The target was the PglD N-terminal domain-containing protein from Xanthomonadaceae.

Target sequence: MKPLLIIGASSFGRLLLVLAEDSGRQVKGFIDDFSTDEDVHGRTADLGQRLKPADYDLVMAIGYNHLERRNALFNQLSATGFCFPVLQHPAAHVNRTAIVGAGTMIMAGANVDAFAEIGSACVLWPESTISHDCRIGANTFISPAATLCGFVKVGDSSFIGANSVIIDSSILPPASFVKAGSRHNSRPQIK

Starting nanobody, numbered sequentially along the chain: ELQLVESGGGLVQAGGSLTVSCAASGRSIRNNVLGWSRQAPGKERELVAGIGSSGFATYADSVKGRFTISRDNAKNTLYLQMNSLKPEDTAMYYCAAVDLFGYRIPGRGQTHYWGQGTQVTVSG

Predicted complex (target, then binder):
């Protein structure tokens, strides 16, 4: 397995370093355009140039405050030839029937149930629950202890707040924001 | 299996325009990230342009404002419109598709598919 470079030397990047190591992956260092920390191994401009897809896999550590930039950079680097592996904590449970897209990160205690489909570059924070038959769009953050009930659909680049509950069969459009602690119901109306 | 074939390369004068195409077969590219890369003699392959499944495009600085990437999912085809061509644009142009979704096999994240390339030569 190729060593990882983590894009973003923020506190979120440091958490993903821990996740990568807990999931059995080796981290070479960080990519950051501004930090001078000793473990920064390059700038974004080095990716695809000095730092090549043949030598490294990538971890996307841009956070939810910059979802548009996060998505654009993920797609750009994927097209360059880089791979973003799925990182799954050993204490996470992902049902064998679930589908998980490239670059998705699944933290300790997260649960992904049967027939769920998770897009690319998602972040499932600790103790989040994705119930059966959910469909989660790319580049989406499911915050700690959030619960998506069965058959929930969440559009790309969404943020589901901590300890929220999404009522079964709800449909959330792209770029949705669900406030922490809320109960959200957007089930389609029956005609 | 997804296969990619480039076409439309050729000889063009500096300042001219050219469109290269990439036809995909075997399955739909609708959910793929797509891209064009180029490799000049003696140089490393470099990304020229990328386009996500939602249609968001990105460009290398050297071609920004001159090149346009587009996709036609109904025709299963990727395009690169190249305007204001310079001798420095002379290269073999490769299309790529990145498969990001839909695995039944554990541990699969991405697969990269490449075409064999089409030559673009800009005479100055």
């Amino acid at each position: 397995m190729k060593p990882l470079l983590i894009i973003g030397a923020s506190s979120f990047g440091r958490l993903l370093l821990v996740l990568a190591e807990d999931s059995g992956r080796q981290v070479k260092g960080f990519i950051d355009d501004f930090s001078t920390d000793e473990d920064v191994h390059g700038r974004t401009a080095d990716l695809g140039q000095r730092l090549k897809p043949a030598d490294y896999d990538l971890v996307m550590a841009i956070g939810y405050n910059h979802l548009e930039r996060r998505n654009a950079l993920f797609n750009q680097l994927s097209a360059t030839g880089f791979c973003f592996p799925v990182l799954q904590h050993p204490a996470a449970h992902v049902n064998r029937t679930a589908i998980v897209g490239a670059g998705t990160m699944i933290m300790a205690g997260a649960n992904v149930d049967a027939f769920a489909e998770i897009g690319s570059a998602c972040v499932l924070w600790p103790e989040s629950t994705i119930s059966h038959d959910c469909r989660i769009g790319a580049n989406t953050f499911i915050s700690p202890a959030a619960t998506l009930c069965g058959f929930v659909k969440v559009g790309d680049s969404s943020f589901i707040g901590a300890n929220s509950v999404i009522i079964d069969s709800s449909i959330l459009p792209p770029a949705s924001f669900v406030k922490a602690g809320s109960r959200h119901n957007s089930r389609p109306q029956i005609k | 299996e997804l296969q990619l074939v480039e076409s439309g390369g050729g000889l063009v004068q500096a300042g001219g325009s050219l469109t290269v195409s990439c036809a995909a077969s075997g399955r739909s590219i609708r959910n793929n990230v797509l891209g064009w890369s180029r490799q000049a003699p003696g140089k490393e392959r470099e990304l020229v342009a990328g386009i996500g499944s939602s249609g968001f495009a990105t460009y290398a600085d050297s071609v920004k404002g001159r090149f346009t990437i587009s996709r036609d999912n109904a025709k299963n085809t990727l395009y690169l419109q190249m305007n204001s061509l310079k001798p420095e644009d002379t290269a073999m142009y490769y299309c790529a598709a990145v498969d990001l979704f839909g695995y039944r096999i554990p541990g699969r994240g991405q697969t990269h598919y490449w075409g064999q390339g089409t030559q673009v030569t800009v005479s100055g």

All structures and binding effects described here came from computational prediction, not from laboratory measurement.

Computationally, the binder carrying Val33→Leu and Phe101→Arg bound more favorably than the starting design. In CDR1, Val33 had touched only the target's Asn75, whereas the longer leucine also reached Ser78 and Ala79 on the same helix. In CDR3, Phe101 had rested against target Gly119, while arginine merely grazed Ile99 and Gly101. Fuller coverage of the helix may explain the gain, though neither substitution was tested alone. Both were kept, and this variant became the incumbent.

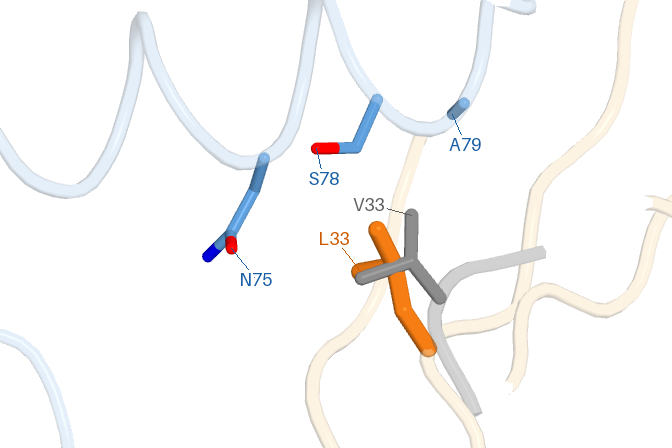
Val33→Leu beside target Asn75, Ser78 and Ala79, with the old side chain gray, the new one orange and target residues blue. Each close-up shows one of several predicted models, with close polar atoms joined by dashes; some don't hold up in repeat predictions, and the text doesn't count them.

Tyr103→Phe with His112→Gly left the binder's predicted hold far looser than the incumbent's. Tyr103 had lain against target Pro85 and Ala102, while His112 had hydrogen-bonded to the backbone of target Ser78 and touched Gly81. The variant could not be placed reliably. Losing the histidine ring seemed the harsher change, but the missing tyrosine hydroxyl may also have mattered.

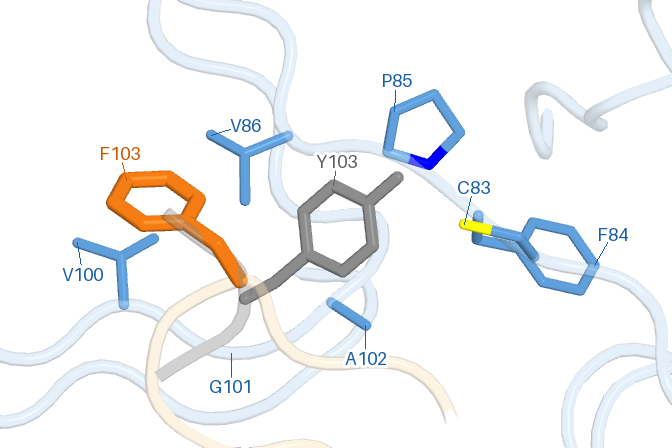
Tyr103→Phe, with target residues including Pro85, Val86 and Ala102.

When Leu33→Tyr was made, the binder was predicted to bind far worse, and no dependable binding mode emerged. Leucine had fitted against target Asn75, Ser78 and Ala79, where a rigid phenol ring probably needed more room than the helix allowed.

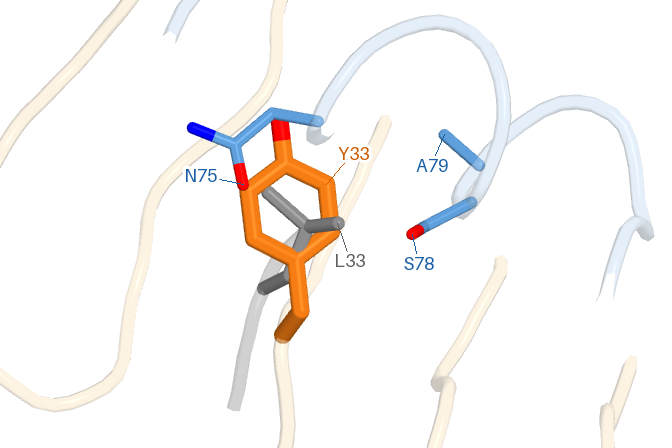
Leu33→Tyr beside target Asn75, Ser78 and Ala79.

The computed outcome of His112→Tyr was a greatly destabilized complex. With the binder's position uncertain, there were no new contacts to read. I suspect the longer tyrosine could not put its hydroxyl where a histidine ring nitrogen had met the backbone of target Ser78.

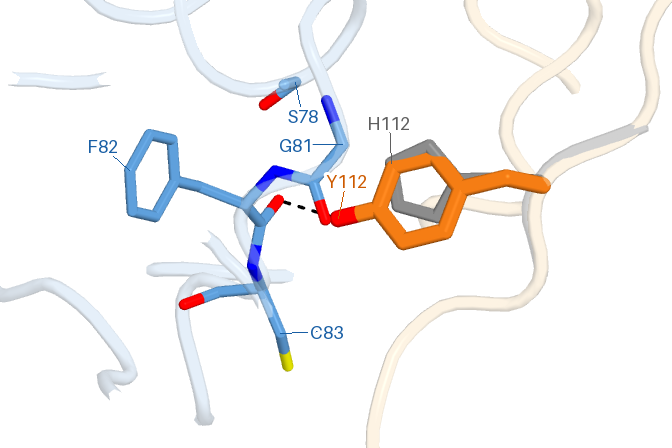
His112→Tyr with target Ser78, Gly81, Phe82 and Cys83.

As for the Leu100→Tyr variant, it bound far worse in the model. Leu100 had nestled against target Ala102 and Ser120, with a main-chain hydrogen bond to that alanine. The variant found no convincing placement, perhaps because a bulky ring here kept the two backbones apart.

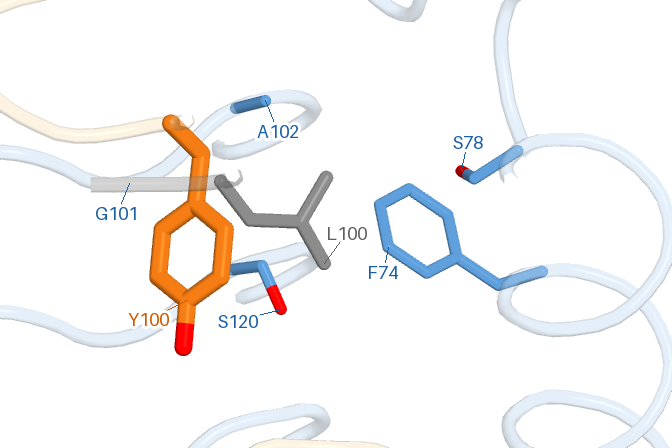
Leu100→Tyr, with target residues including Phe74, Ala102 and Ser120.

By computation, the binder carrying Gln110→Leu compared very unfavorably with the incumbent. Glutamine had touched target Cys83 and Ala102 while hydrogen-bonding to the backbone of Phe84. The variant's geometry was unreliable, but a leucine side chain cannot make that bond and might leave a backbone polar group covered without a partner.

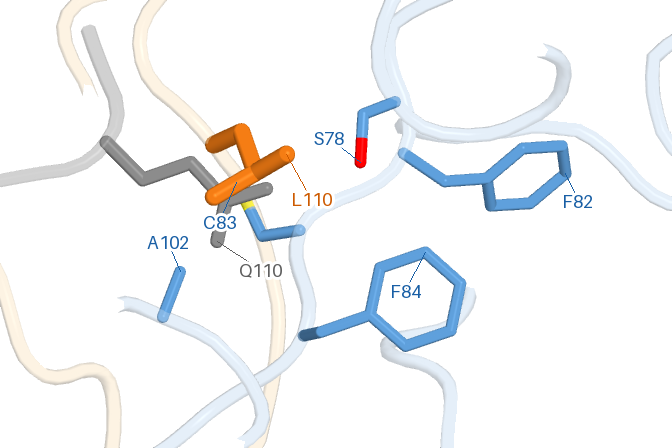
Gln110→Leu laid onto the earlier design's pose, near target Ser78, Cys83, Phe84 and Ala102.

Arg104→Tyr together with His112→Ala greatly loosened the modelled grip. Arg104 had stretched along target Val86, Val94 and Val100 and hydrogen-bonded to Gln88, a combination suited to a long aliphatic stem with a polar tip. Alanine, meanwhile, could not replace histidine's bond to target Ser78. Either loss could have been responsible, and there was no trustworthy structure to inspect.

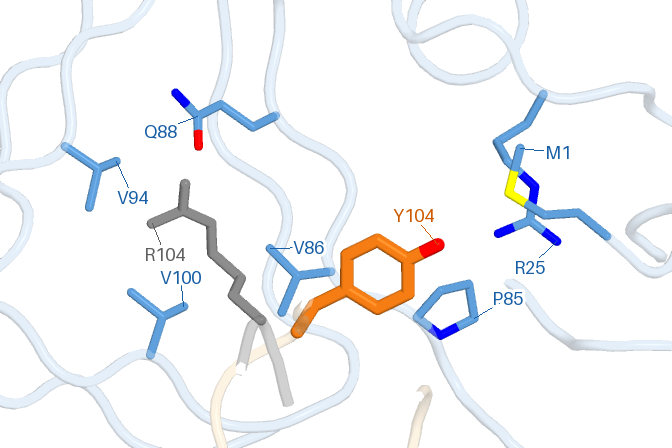
Arg104→Tyr, with target residues including Val86, Gln88, Val94 and Val100.

With Leu100→Met and Pro106→Gly made, the binder was expected to bind better. Methionine kept the main-chain bond to target Ala102 and the contact with Ser120, and reached Phe74 and Ser78, which the incumbent's leucine had not. Its flexible, unbranched chain plausibly fitted this space more easily. Binder position 106 made no consistent contact before or after, although glycine could have relaxed the loop. Elsewhere, binder Arg101 gained a salt bridge to target Glu117, and binder Arg104 lost touch with target Val86. Both substitutions were carried forward.

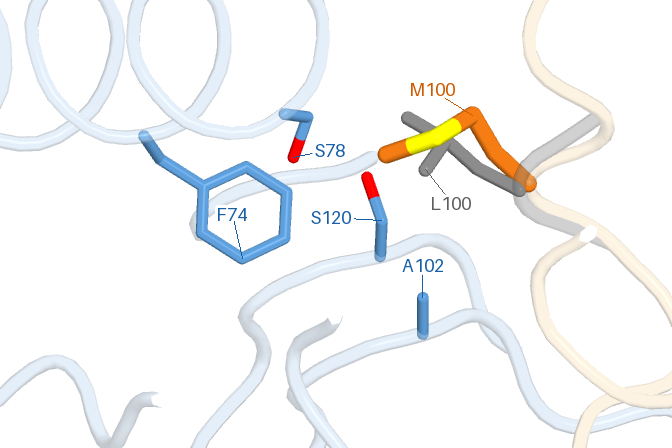
Leu100→Met among target Phe74, Ser78, Ala102 and Ser120.

The predicted result of Met100→Tyr with His112→Ile was a much less stable complex, with no well-defined arrangement. The pair removed both the methionine lying against target Phe74 and the histidine bonded to the backbone of target Ser78 and Phe82. Tyrosine at binder position 100 had already been costly alone, so isoleucine's share was unclear.

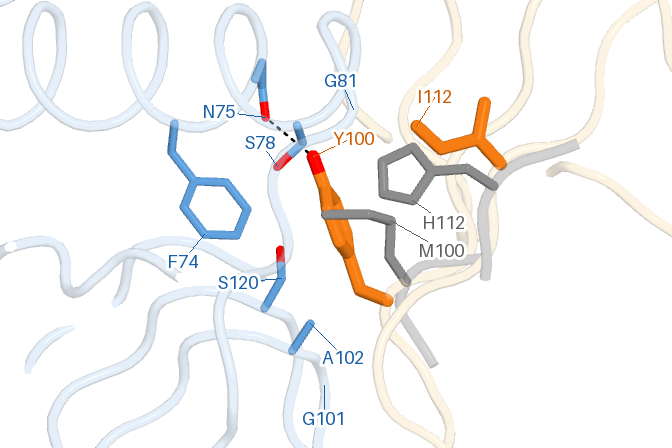
Met100→Tyr and His112→Ile, with target residues including Phe74, Ser78, Gly81 and Ser120.

The story with Leu33→His plus Met100→Gln was far weaker predicted binding. Both put polar groups where nonpolar side chains had covered the target helix from Phe74 to Ala79. The variant did not settle into a credible complex, and the cost of burying those groups is a reasonable guess at why.

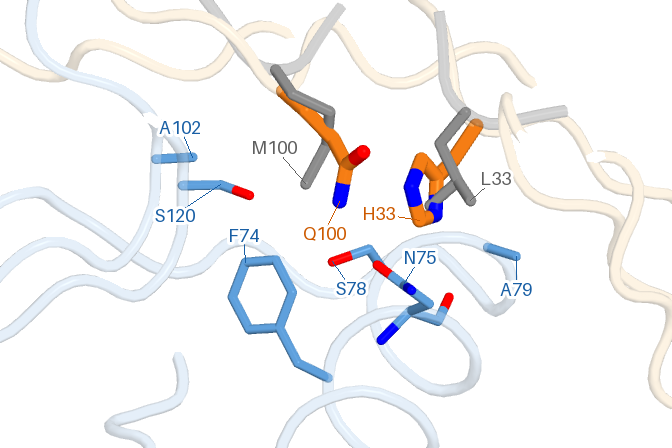
Met100→Gln and Leu33→His, with target residues including Phe74, Asn75, Ser78 and Ala79.

Computationally, the binder carrying Gly52→Asp bound far more favorably than the incumbent. This CDR2 glycine had made no lasting contact, whereas aspartate hydrogen-bonded to target Asn75, whose amide is a natural donor to a carboxylate. Binder Phe56 and Thr58 also gained contacts with target Glu68 and Gln76, respectively, while binder Tyr103 left target Pro85 and Val86. The new bond apparently helped seat CDR2 along the helix, and the variant became the incumbent.

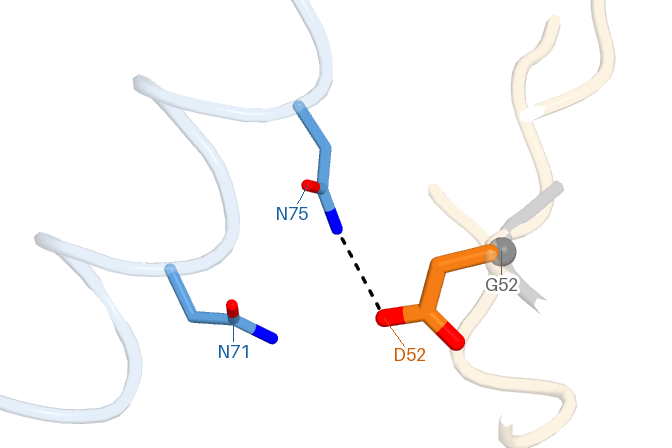
Gly52→Asp beside target Asn71 and Asn75.

Gly102→Val tightened the predicted hold. The binder's main-chain hydrogen bond to target Val100 survived, and the new side chain leaned on target Gly101. A glycine leaves its backbone exposed, so a compact nonpolar group could plausibly cover it without disturbing the pairing. The valine was retained.

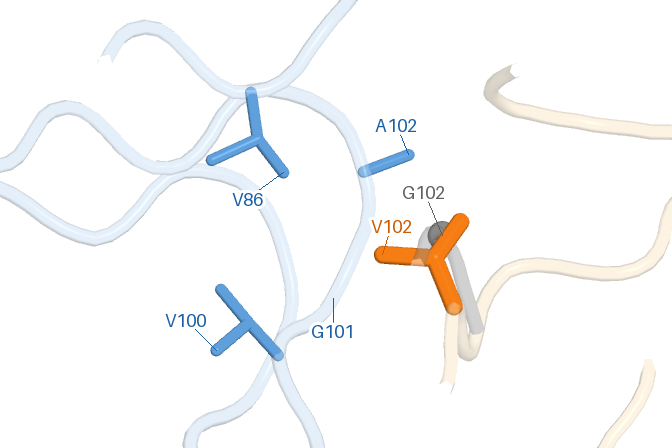
Binder Gly102→Val with target Val86, Val100, Gly101 and Ala102.

Once Ile105→Asn and Gln110→Thr were made, the binder was predicted to bind far worse. Gln110 had hydrogen-bonded to target Ser78 and the Phe84 backbone, but the shorter threonine made neither bond and only brushed Phe82, Cys83 and Ala102. Binder position 105 went from no regular contact to a glancing one with target Arg96, and binder Val102 picked up target Val86. The lost bonds seemed the likelier cause, though the pairing left that unproven.

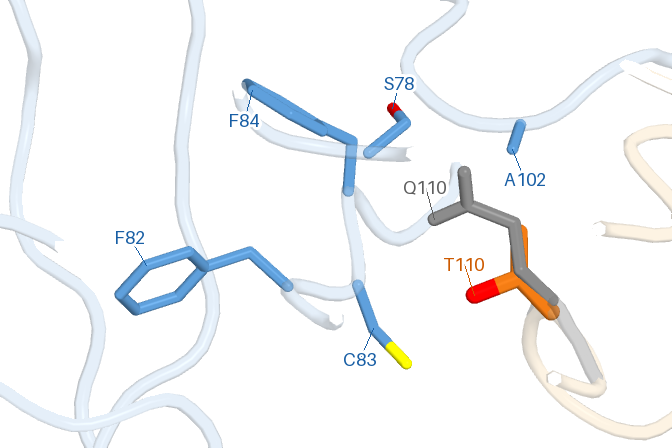
Gln110→Thr with target Ser78, Phe82, Cys83, Phe84 and Ala102.

The modelled effect of Tyr59→Gln with His112→Trp was to destabilize the complex severely. Binder position 59 skimmed target Gln76 either way. Tryptophan kept the bond to the target's Ser78 backbone and spread from Gly81 onto Phe82 and Cys83. Binder Asp52 even gained a hydrogen bond to target Asn71, and binder Val102 a contact with target Val86. These contacts did not explain the loss.

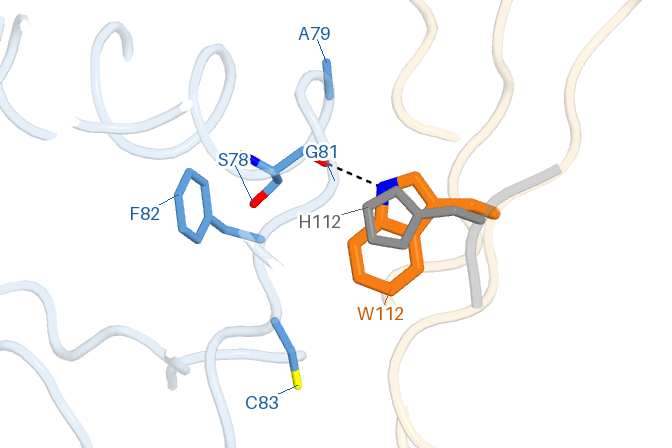
His112→Trp with target Ser78, Ala79, Gly81, Phe82 and Cys83.

As for His112→Phe, that variant was predicted to bind worse. Phenylalanine sat against target Gly81 and Cys83 but had no donor for the Ser78 backbone. Binder Val102 and Ile105 now met target Val86, and binder Gln110 bonded to the target's Phe82 backbone, yet these additions seemingly did not make up for the histidine.

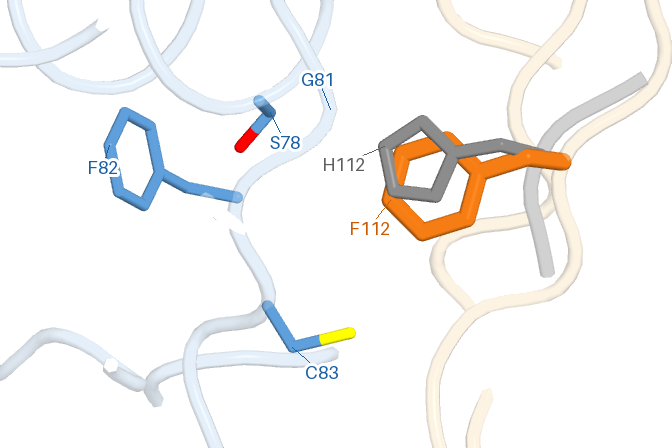
His112→Phe with target Ser78, Gly81, Phe82 and Cys83.

In the computation, the binder carrying Gln110→Asn bound less favorably than the incumbent. The shorter amide kept the contacts with target Cys83 and Ala102 and the bond to Phe84, but traded the Ser78 bond for one to the Phe82 backbone. Although CDR3 added contacts with target Ser120 and Val86, binder Phe56 lost target Glu68 and Asn71. The shorter reach may have favored the target's loops at the expense of its helix.

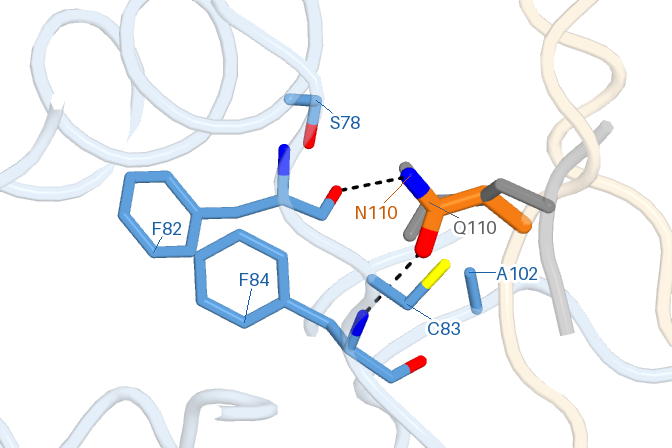
Gln110→Asn with target Ser78, Phe82, Cys83, Phe84 and Ala102.

The best design overall carried Val33→Leu, Gly52→Asp, Leu100→Met, Phe101→Arg, Gly102→Val and Pro106→Gly, and was predicted to bind far better than the start, through a confidently modelled interface.

Final sequence: ELQLVESGGGLVQAGGSLTVSCAASGRSIRNNLLGWSRQAPGKERELVAGIDSSGFATYADSVKGRFTISRDNAKNTLYLQMNSLKPEDTAMYYCAAVDMRVYRIGGRGQTHYWGQGTQVTVSG

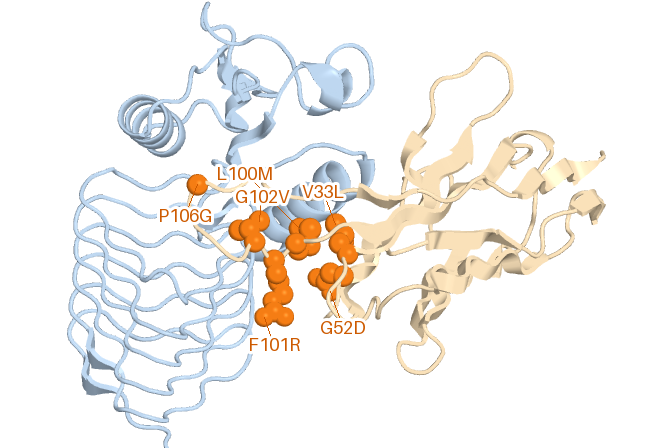
The whole final complex, with the target pale blue, the binder pale orange and side chains that differ from the start as orange spheres.

The predictions favored a binder that covered the target helix from Glu68 to Ala79 while hydrogen-bonding to the neighboring loops. Against the helix, that meant medium-sized nonpolar side chains at binder positions 33 and 100, best represented by leucine and methionine, and a short hydrogen-bond acceptor, aspartate, at 52. Binder Leu47, Phe56 and Thr58 completed that surface, and binder Glu44 paired with target Lys52, though none of these was varied. Along the loops, the favored CDR3 made main-chain bonds from positions 100 and 102, with a compact valine at 102 and an arginine at 101 facing target Glu117.

The predictions also favored keeping binder Gln110 and His112, polar side chains that reached target Ser78 and the nearby backbone, since every variant replacing either fared worse. They argued against tyrosine at 33 or 100, polar residues at both together, and a shorter or nonpolar side chain at 110. Larger rings at 112 were disfavored too, even in variants where they touched more of the target.